Q: The target is adenylate kinase from Acetobacteraceae, with this sequence: MPVPHRILILGNSGSGKTWLAQTLAHRLLSTAIELDTLHWLPGGFQQRRPPEAARSAVRDHALAEKWVIEGVFGWLAAEAIPRTQRLIWLVVPEEECVRNLESHPTKSGEDDASRSALFQWCREYRTRQNANAFAGHQGLYDQFTGEKHILASRQEIACFLSEFP

The starting design is a 73-residue minibinder: QDEILAALIEEGVDVIRRNGEDSDEAKAVLRRFIEANGGDLKAARKALDDLADTYPPHEEAQVRSVFDAVAAE

Computed backbone of the complex, before any changes:
Amino acid sequence: MPVPHRILILGNSGSGKTWLAQTLAHRLLSTAIELDTLHWLPGGFQQRRPPEAARSAVRDHALAEKWVIEGVFGWLAAEAIPRTQRLIWLVVPEEECVRNLESHPTKSGEDDASRSALFQWCREYRTRQNANAFAGHQGLYDQFTGEKHILASRQEIACFLSEFP
Amino acid sequence: QDEILAALIEEGVDVIRRNGEDSDEAKAVLRRFIEANGGDLKAARKALDDLADTYPPHEEAQVRSVFDAVAAE
């Protein structure tokens, strides 16, 4: 099989998407792009960019021949889908995702209420019914016709990496 | 229609920032949001979930709280 050049990684906050994206980008001599950086203005999860500006930024990045794009925002990931060669969906249990988020240092401008809301948002991954939740990611995954993988644990991620590309 | 719904959620977020999630003003905006969805609470809930999830999680939680309060009236 040819080595994929354009990889999209979906998953909940705290599921390990960023680490996997950076690892794959390093192996492919490619660029890892976090949807968070295209959606939020600098200063930690406080101010969103205008949605169409974020969509345009994703489309522009997706024009490149090589990339690893990752994020929770399914509505943004959808803009990269047409050029995606391999889709990876991290389906790590929500409580593990929350523990991973709790282990990260508090960012500048982040207060206890904002962190608590983020953790609860993470817990609600399967109960929310929108593009950024399990149902939205599942819809993108199910409709994707190229090579695709579901990785549900750290062990499955490690196994995937041992066989990569 | 989608532009109208998006504008109402943005107004709701702005009103909550200024007046608080318990304010009559915030509730009024969310009542108009429900009306813009034809009074259909399920449709309105779906639209709210899609539109509010582009805001910070704490603001999404506030908008949802106001919606729940209005829907319970």

Where do they meet?

A: The binder's third and fourth helices and their connecting loop face a site with aromatic residues (Phe45, Trp75, Trp121), arginines (Arg48, Arg128) and a polar loop around Asn130. All structures and binding effects here are a prediction model's estimates, not measurements.

Q: Does the Thr54→Trp/Pro56→Ile/Glu60→Arg variant hold the target as well as the start?

A: No, it is predicted to hold far less well, with no reliable placement. The binder's Thr54 hydrogen-bonds to target His39 and Arg48, Pro56 rests against Trp40, Phe45 and Gln46, and Glu60 bonds to Trp121. Tryptophan may crowd the loop, and arginine cannot accept Glu60's bond. The start remains the working design.

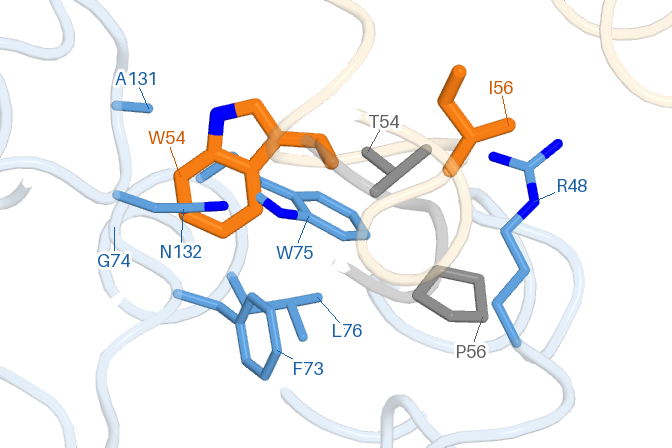
Thr54→Trp/Pro56→Ile overlaid on the earlier pose near target Arg48 and Trp75, with old side chains gray, new ones orange and target residues blue. Here and below, any dashes link polar atoms that lie close in one sampled model; only those that persist from model to model count as bonds in the text.

Q: What would Asp49→Asn/Asp53→Glu/Thr54→Asp do to target engagement?

A: Probably weaken it greatly, so these edits are dropped. The binder's Asp49 bonds through its backbone to target Asn130, while Asp53 bonds to Trp121, Asn130 and Asn132 and pairs with Arg128. No dependable pose emerges, but trading Thr54 for a charge beside the target's Trp75 ring may be costly.

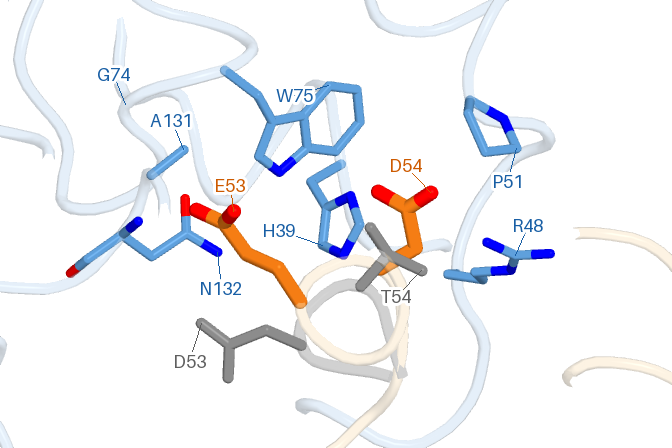
Asp53→Glu/Thr54→Asp overlaid on the earlier pose near target Arg48, Trp75 and Asn132.

Q: Does binding rise after Arg17→Tyr/Asp49→Ser/Tyr55→Gln?

A: No, predicted binding falls steeply, and the docking becomes uncertain. The binder's Arg17 only grazes target Gln47, and Asp49 bonds through backbone that serine also has. Suspicion therefore falls on losing Tyr55, which both lies against and hydrogen-bonds to target Arg48. The working design stands.

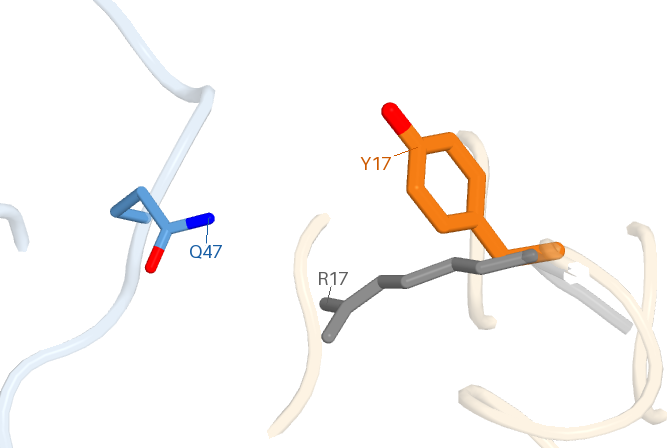
Arg17→Tyr overlaid on the earlier pose near target Gln47.

Q: What would you expect from Lys46→Arg/Pro56→Ser/His58→Gln?

A: Stronger binding, probably, making this the working design. The binder's Gln58 settles against target Ala113 and Ala117, where histidine only skimmed the helix. Ser56 keeps just Phe45 of proline's partners, and Arg46 makes no lasting contact. Binder Asp53 trades target Trp121 and Arg128 for bonds to Trp75 and Ala131, and Thr54 gains Pro51. The interface may simply seat better, though no single edit can be credited.

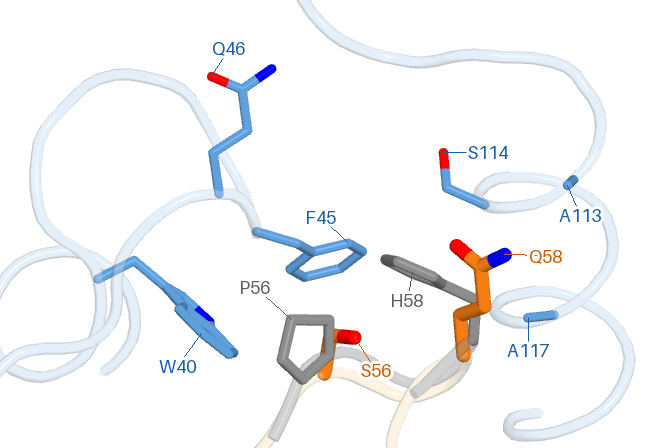
His58→Gln/Pro56→Ser near target Phe45, Ala113 and Ala117.

Q: What is the expected outcome of Asp53→Val/Pro57→Trp/Glu60→Ile?

A: Probably much diminished binding, without a credible pose, so none is kept. Valine and isoleucine cannot make the side-chain hydrogen bonds that binder Asp53 and Glu60 offer target Asn130. The binder's Pro57 nestles among target Phe45, Ala117, Leu118 and Trp121, where tryptophan may not fit.

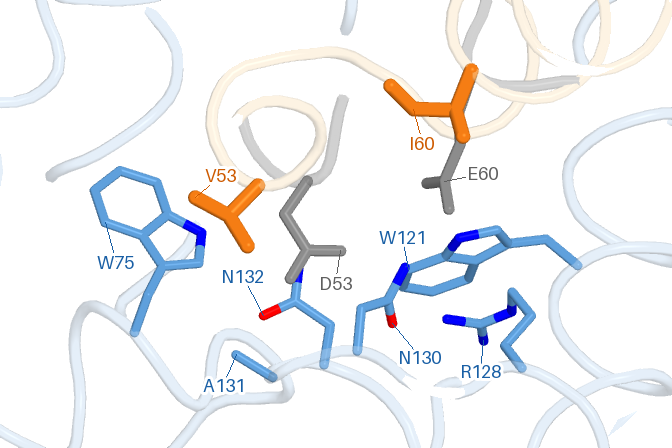
Asp53→Val/Glu60→Ile overlaid on the earlier pose near target Trp121, Asn130 and Asn132.

Q: Does Tyr55→Glu/Gln58→Phe strengthen the binder's hold?

A: No, the modelled hold is far weaker and its geometry unresolved. Glutamate could in principle pair with target Arg48, but it lacks Tyr55's flat ring, and rigid phenylalanine may fit poorly where Gln58 meets target Ala113 and Ala117. Both edits are discarded.

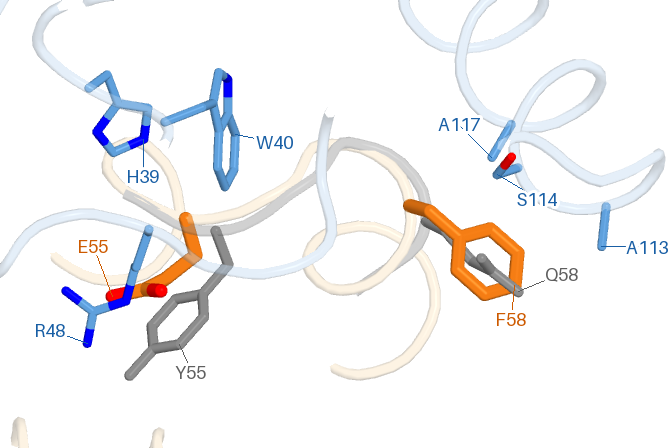
Tyr55→Glu/Gln58→Phe overlaid on the earlier pose near target Arg48, Ala113 and Ala117.

Q: Does Leu30→Met/Asp53→Gln/Ala61→Gly hold on as well as the working design?

A: Yes, and the prediction is even better, so all three carry forward. Only position 53 makes steady contact. Glutamine gives up aspartate's bonds to target Asn130 and Trp75 but lies against both, still bonding to Ala131 and Asn132. Its extra length may suit this spot. Binder Thr54 also regains target Arg48, and Gln58 reaches Ser114.

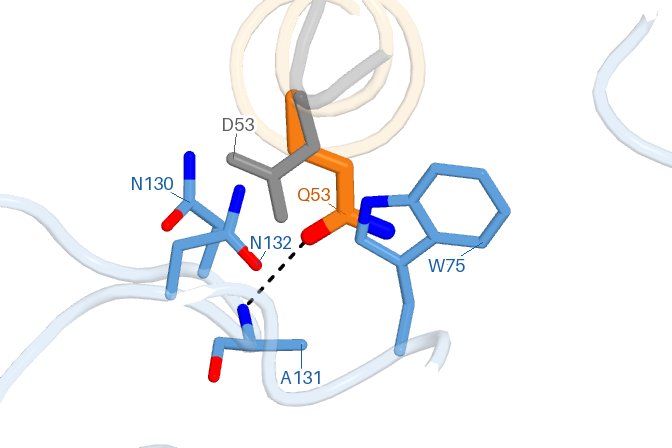
Asp53→Gln near target Trp75, Asn130, Ala131 and Asn132.

Q: Predict the consequence of Ala7→Arg/Arg64→Leu.

A: Probably stronger engagement, and this becomes the working design. The contacts don't explain it: neither new residue steadily touches the target, while binder Asp49 loses its bond to target Asn130 and Pro57 leaves Phe45. Arg64 was brushing the target's Arg128, so removing a positive charge there may help.

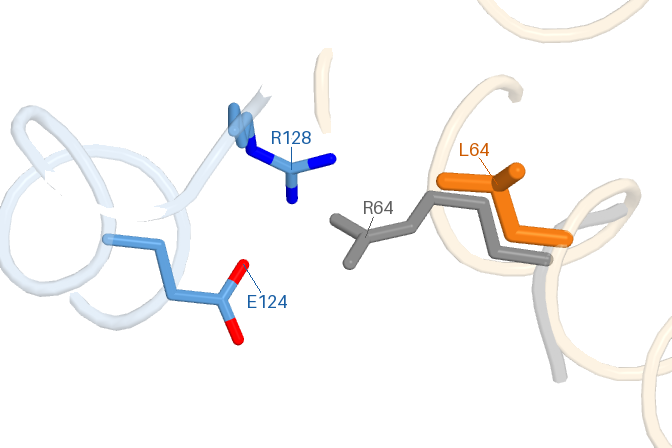
Arg64→Leu near target Glu124 and Arg128.

Q: Is binding higher after Gln53→Tyr/Thr54→Gln/Pro57→Met?

A: No, computed binding drops sharply, and no trustworthy pose remains. The binder's Gln53 sits against target Trp75 and Asn130, Thr54 against Pro51 and Trp75, and Pro57 against Leu118 and Trp121. Every replacement is larger, which may overfill the center of the interface. The working design is unchanged.

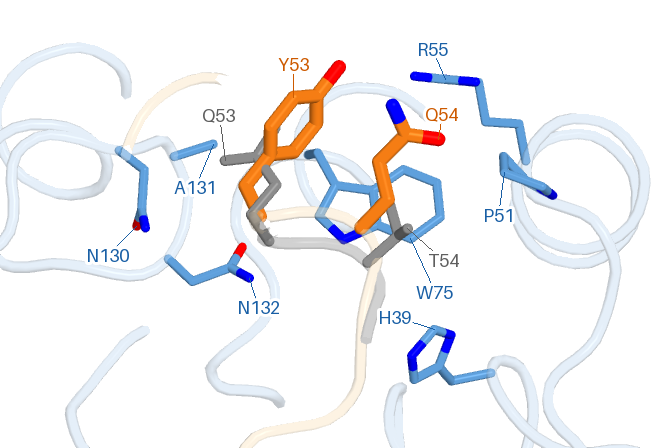
Gln53→Tyr/Thr54→Gln near target His39, Pro51, Trp75 and Asn130.

Q: What should we expect if Asp49→Glu/Gln53→Glu/Gln58→Leu is applied?

A: Roughly unchanged predicted binding, so the working design stays. The binder's Glu49 skims target Gln129 and Asn130, as aspartate did. Glu53 keeps glutamine's contacts and adds a backbone bond to target Trp75, while Leu58 adds Ala113 to Ser114 and Ala117. Length may matter more than charge at 53, and its earlier glutamate variant may have suffered from the accompanying edits.

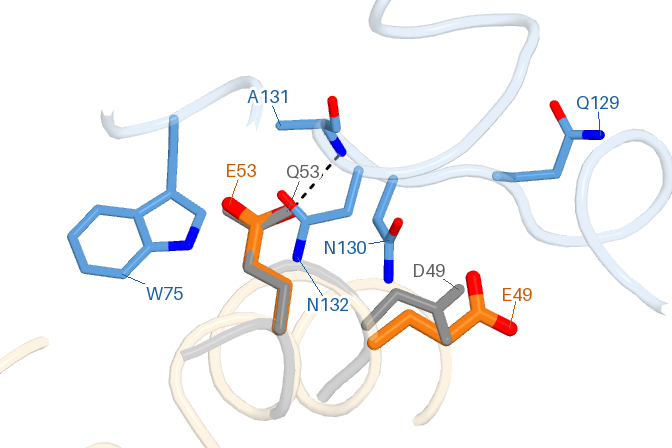
Gln53→Glu/Asp49→Glu near target Trp75, Gln129 and Asn130.

Q: What is the likely outcome of Gln53→Asn/Glu60→Gln/Leu64→Lys?

A: Probably greatly diminished binding, and the set is dropped. The binder's shorter Asn53 loses target Trp75 and Ala131, and Gln60 keeps Trp121 but loses Asn130. Lys64 makes no steady contact, though it may restore an unwelcome charge near target Arg128. Binder Asp49 recovers its bond to Asn130, apparently too little to compensate.

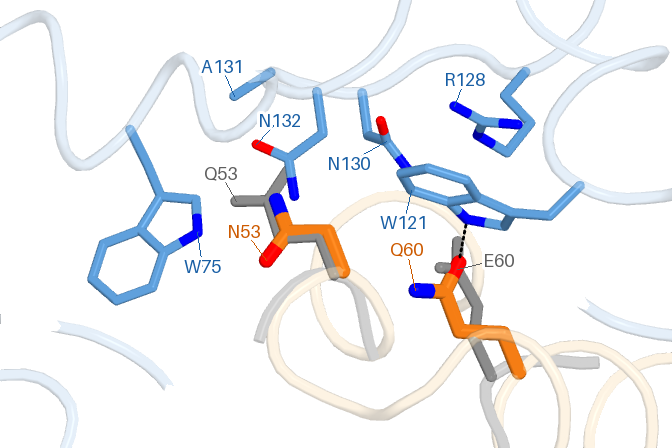
Gln53→Asn/Glu60→Gln near target Trp75, Trp121 and Asn130.

Q: Does Gln53→Leu/Glu59→Asp tighten the hold?

A: No, it is predicted to loosen badly, with no settled pose. The binder's Glu59 hardly reaches target Gln46, so position 53 is the likelier cause: leucine has no polar tip to bond with the backbone of target Ala131. Neither edit is kept.

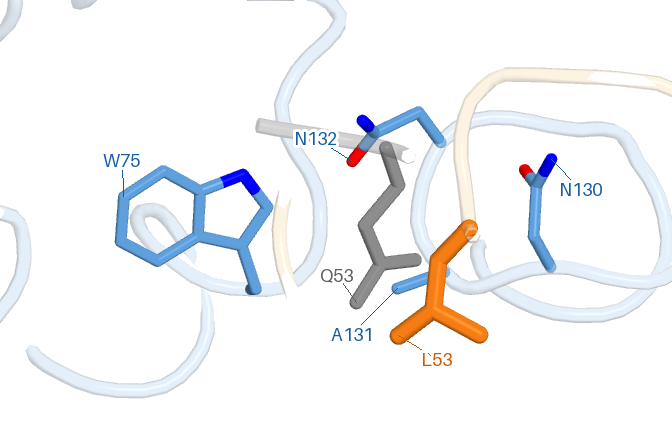
Gln53→Leu near target Trp75, Ala131 and Asn132.

Q: Does Asp49→Glu/Asp50→Lys/Gln62→Met hold the target as well as before?

A: Yes, and better in the prediction, giving a new working design with a shifted pose. The binder's Glu49 now lies against target Arg128 and bonds to Gln129 and Asn130. Met62 covers target Ser114 and Ala117, which glutamine did not, while Lys50 just grazes Asn130. Binder Arg45 gains a salt bridge to target Glu124 and Arg46 meets Gln129, although positions 53, 57 and 58 each shed some packing. Glu49 made none of these contacts earlier, so they probably depend on the shift.

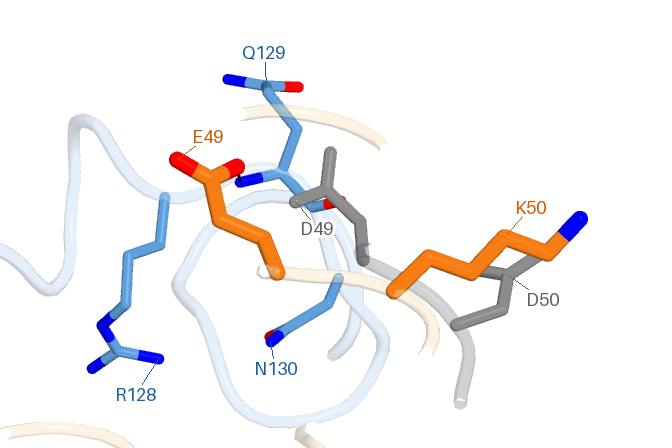
Asp49→Glu/Asp50→Lys near target Arg128, Gln129 and Asn130.

Q: How would Lys50→Asp/Gln53→His/Glu59→Ser affect engagement?

A: Probably much weaker engagement, with the placement in doubt, so the working design stands. The binder's Lys50 is marginal, but a histidine ring may not reproduce Gln53's reach to target Ala131. Serine may also be too short to rest on target Phe45, as Glu59 now does.

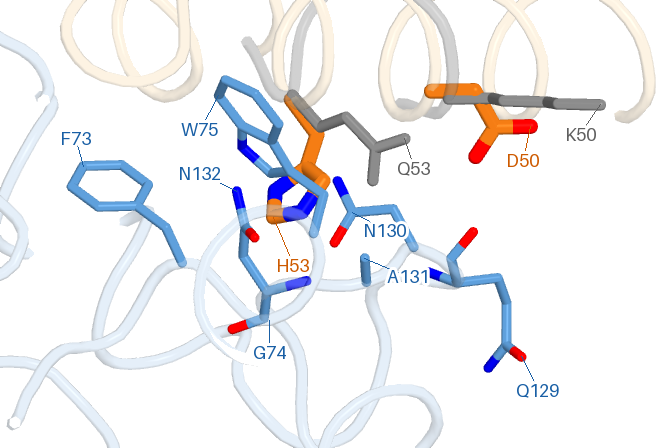
Gln53→His/Lys50→Asp overlaid on the earlier pose near target Trp75, Asn130 and Ala131.

Q: Does binding go up after Ile9→Val/Glu21→Val/Asp68→Ala?

A: Yes, predicted binding rises, and all three join the working design. The binder's Asp68 sat close to target Glu124, and alanine removes that meeting of negative charges, the most plausible reason. Position 9 makes no steady contact, and position 21 only brushes target Ala113, before and after.

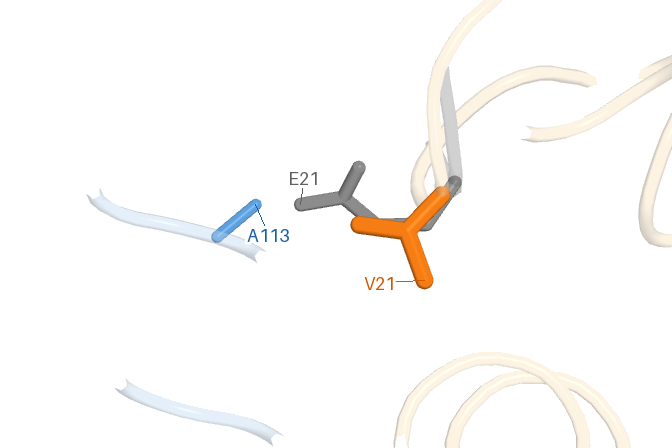
Glu21→Val near target Ala113.

Q: What would you expect from Arg46→Gln/Glu49→Met/Glu60→Asp?

A: Much weaker binding, most likely, with no convincing pose, so these are set aside. The binder's Arg46 leans on target Gln129, whose backbone bonds to Glu49's side chain in a way methionine cannot copy. Aspartate may be too short to bridge target Trp121 and Asn130 as Glu60 does.

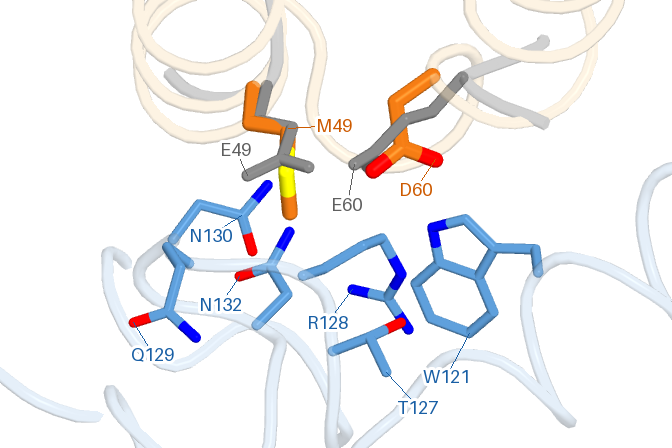
Glu60→Asp/Glu49→Met overlaid on the earlier pose near target Trp121, Gln129 and Asn130.

Q: Which design is best overall?

A: The working design after Ile9→Val/Glu21→Val/Asp68→Ala, with a confidently modelled interface and far better predicted binding than the start: QDEILARLVEEGVDVIRRNGVDSDEAKAVMRRFIEANGGDLKAARRALEKLAQTYSPQEEGMVLSVFAAVAAE

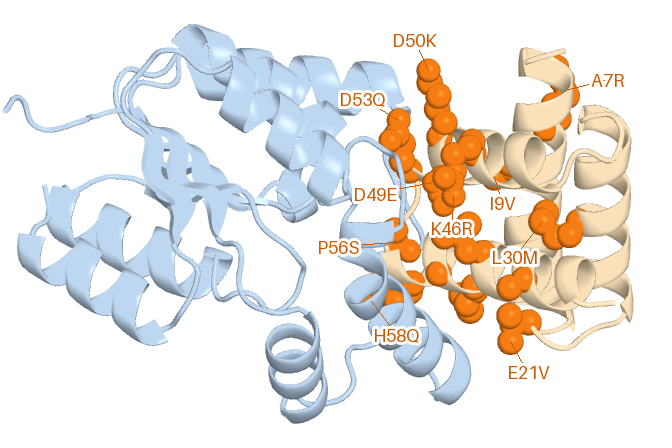
The final complex, target pale blue and binder pale orange, with side chains that differ from the start as orange spheres.

Q: What does this target want from a binder?

A: Edits came in groups, so each preference is an inference. Along the target's Arg128–Asn132 loop, the predictions favor long polar side chains: binder Glu49, glutamine or perhaps glutamate at 53, and Glu60 bridging Asn130 and Trp121. They favor keeping binder Thr54 and Tyr55 against target Arg48, and compact Pro57 against Phe73 and Trp121. Binder Ser56 and Glu59 rest on target Phe45, while flexible Gln58 and Met62 cover the helix around Ser114, with Gln58 also bonding to Glu110.

At the edges, they favor avoiding like charges: binder Arg45 pairs with target Glu124, Ala68 is neutral near it, and Leu64 ends up against Arg128. They disfavor variants with rings or nonpolar side chains at binder position 53, larger residues at 54 or 57, or replacements for Tyr55 or Glu60.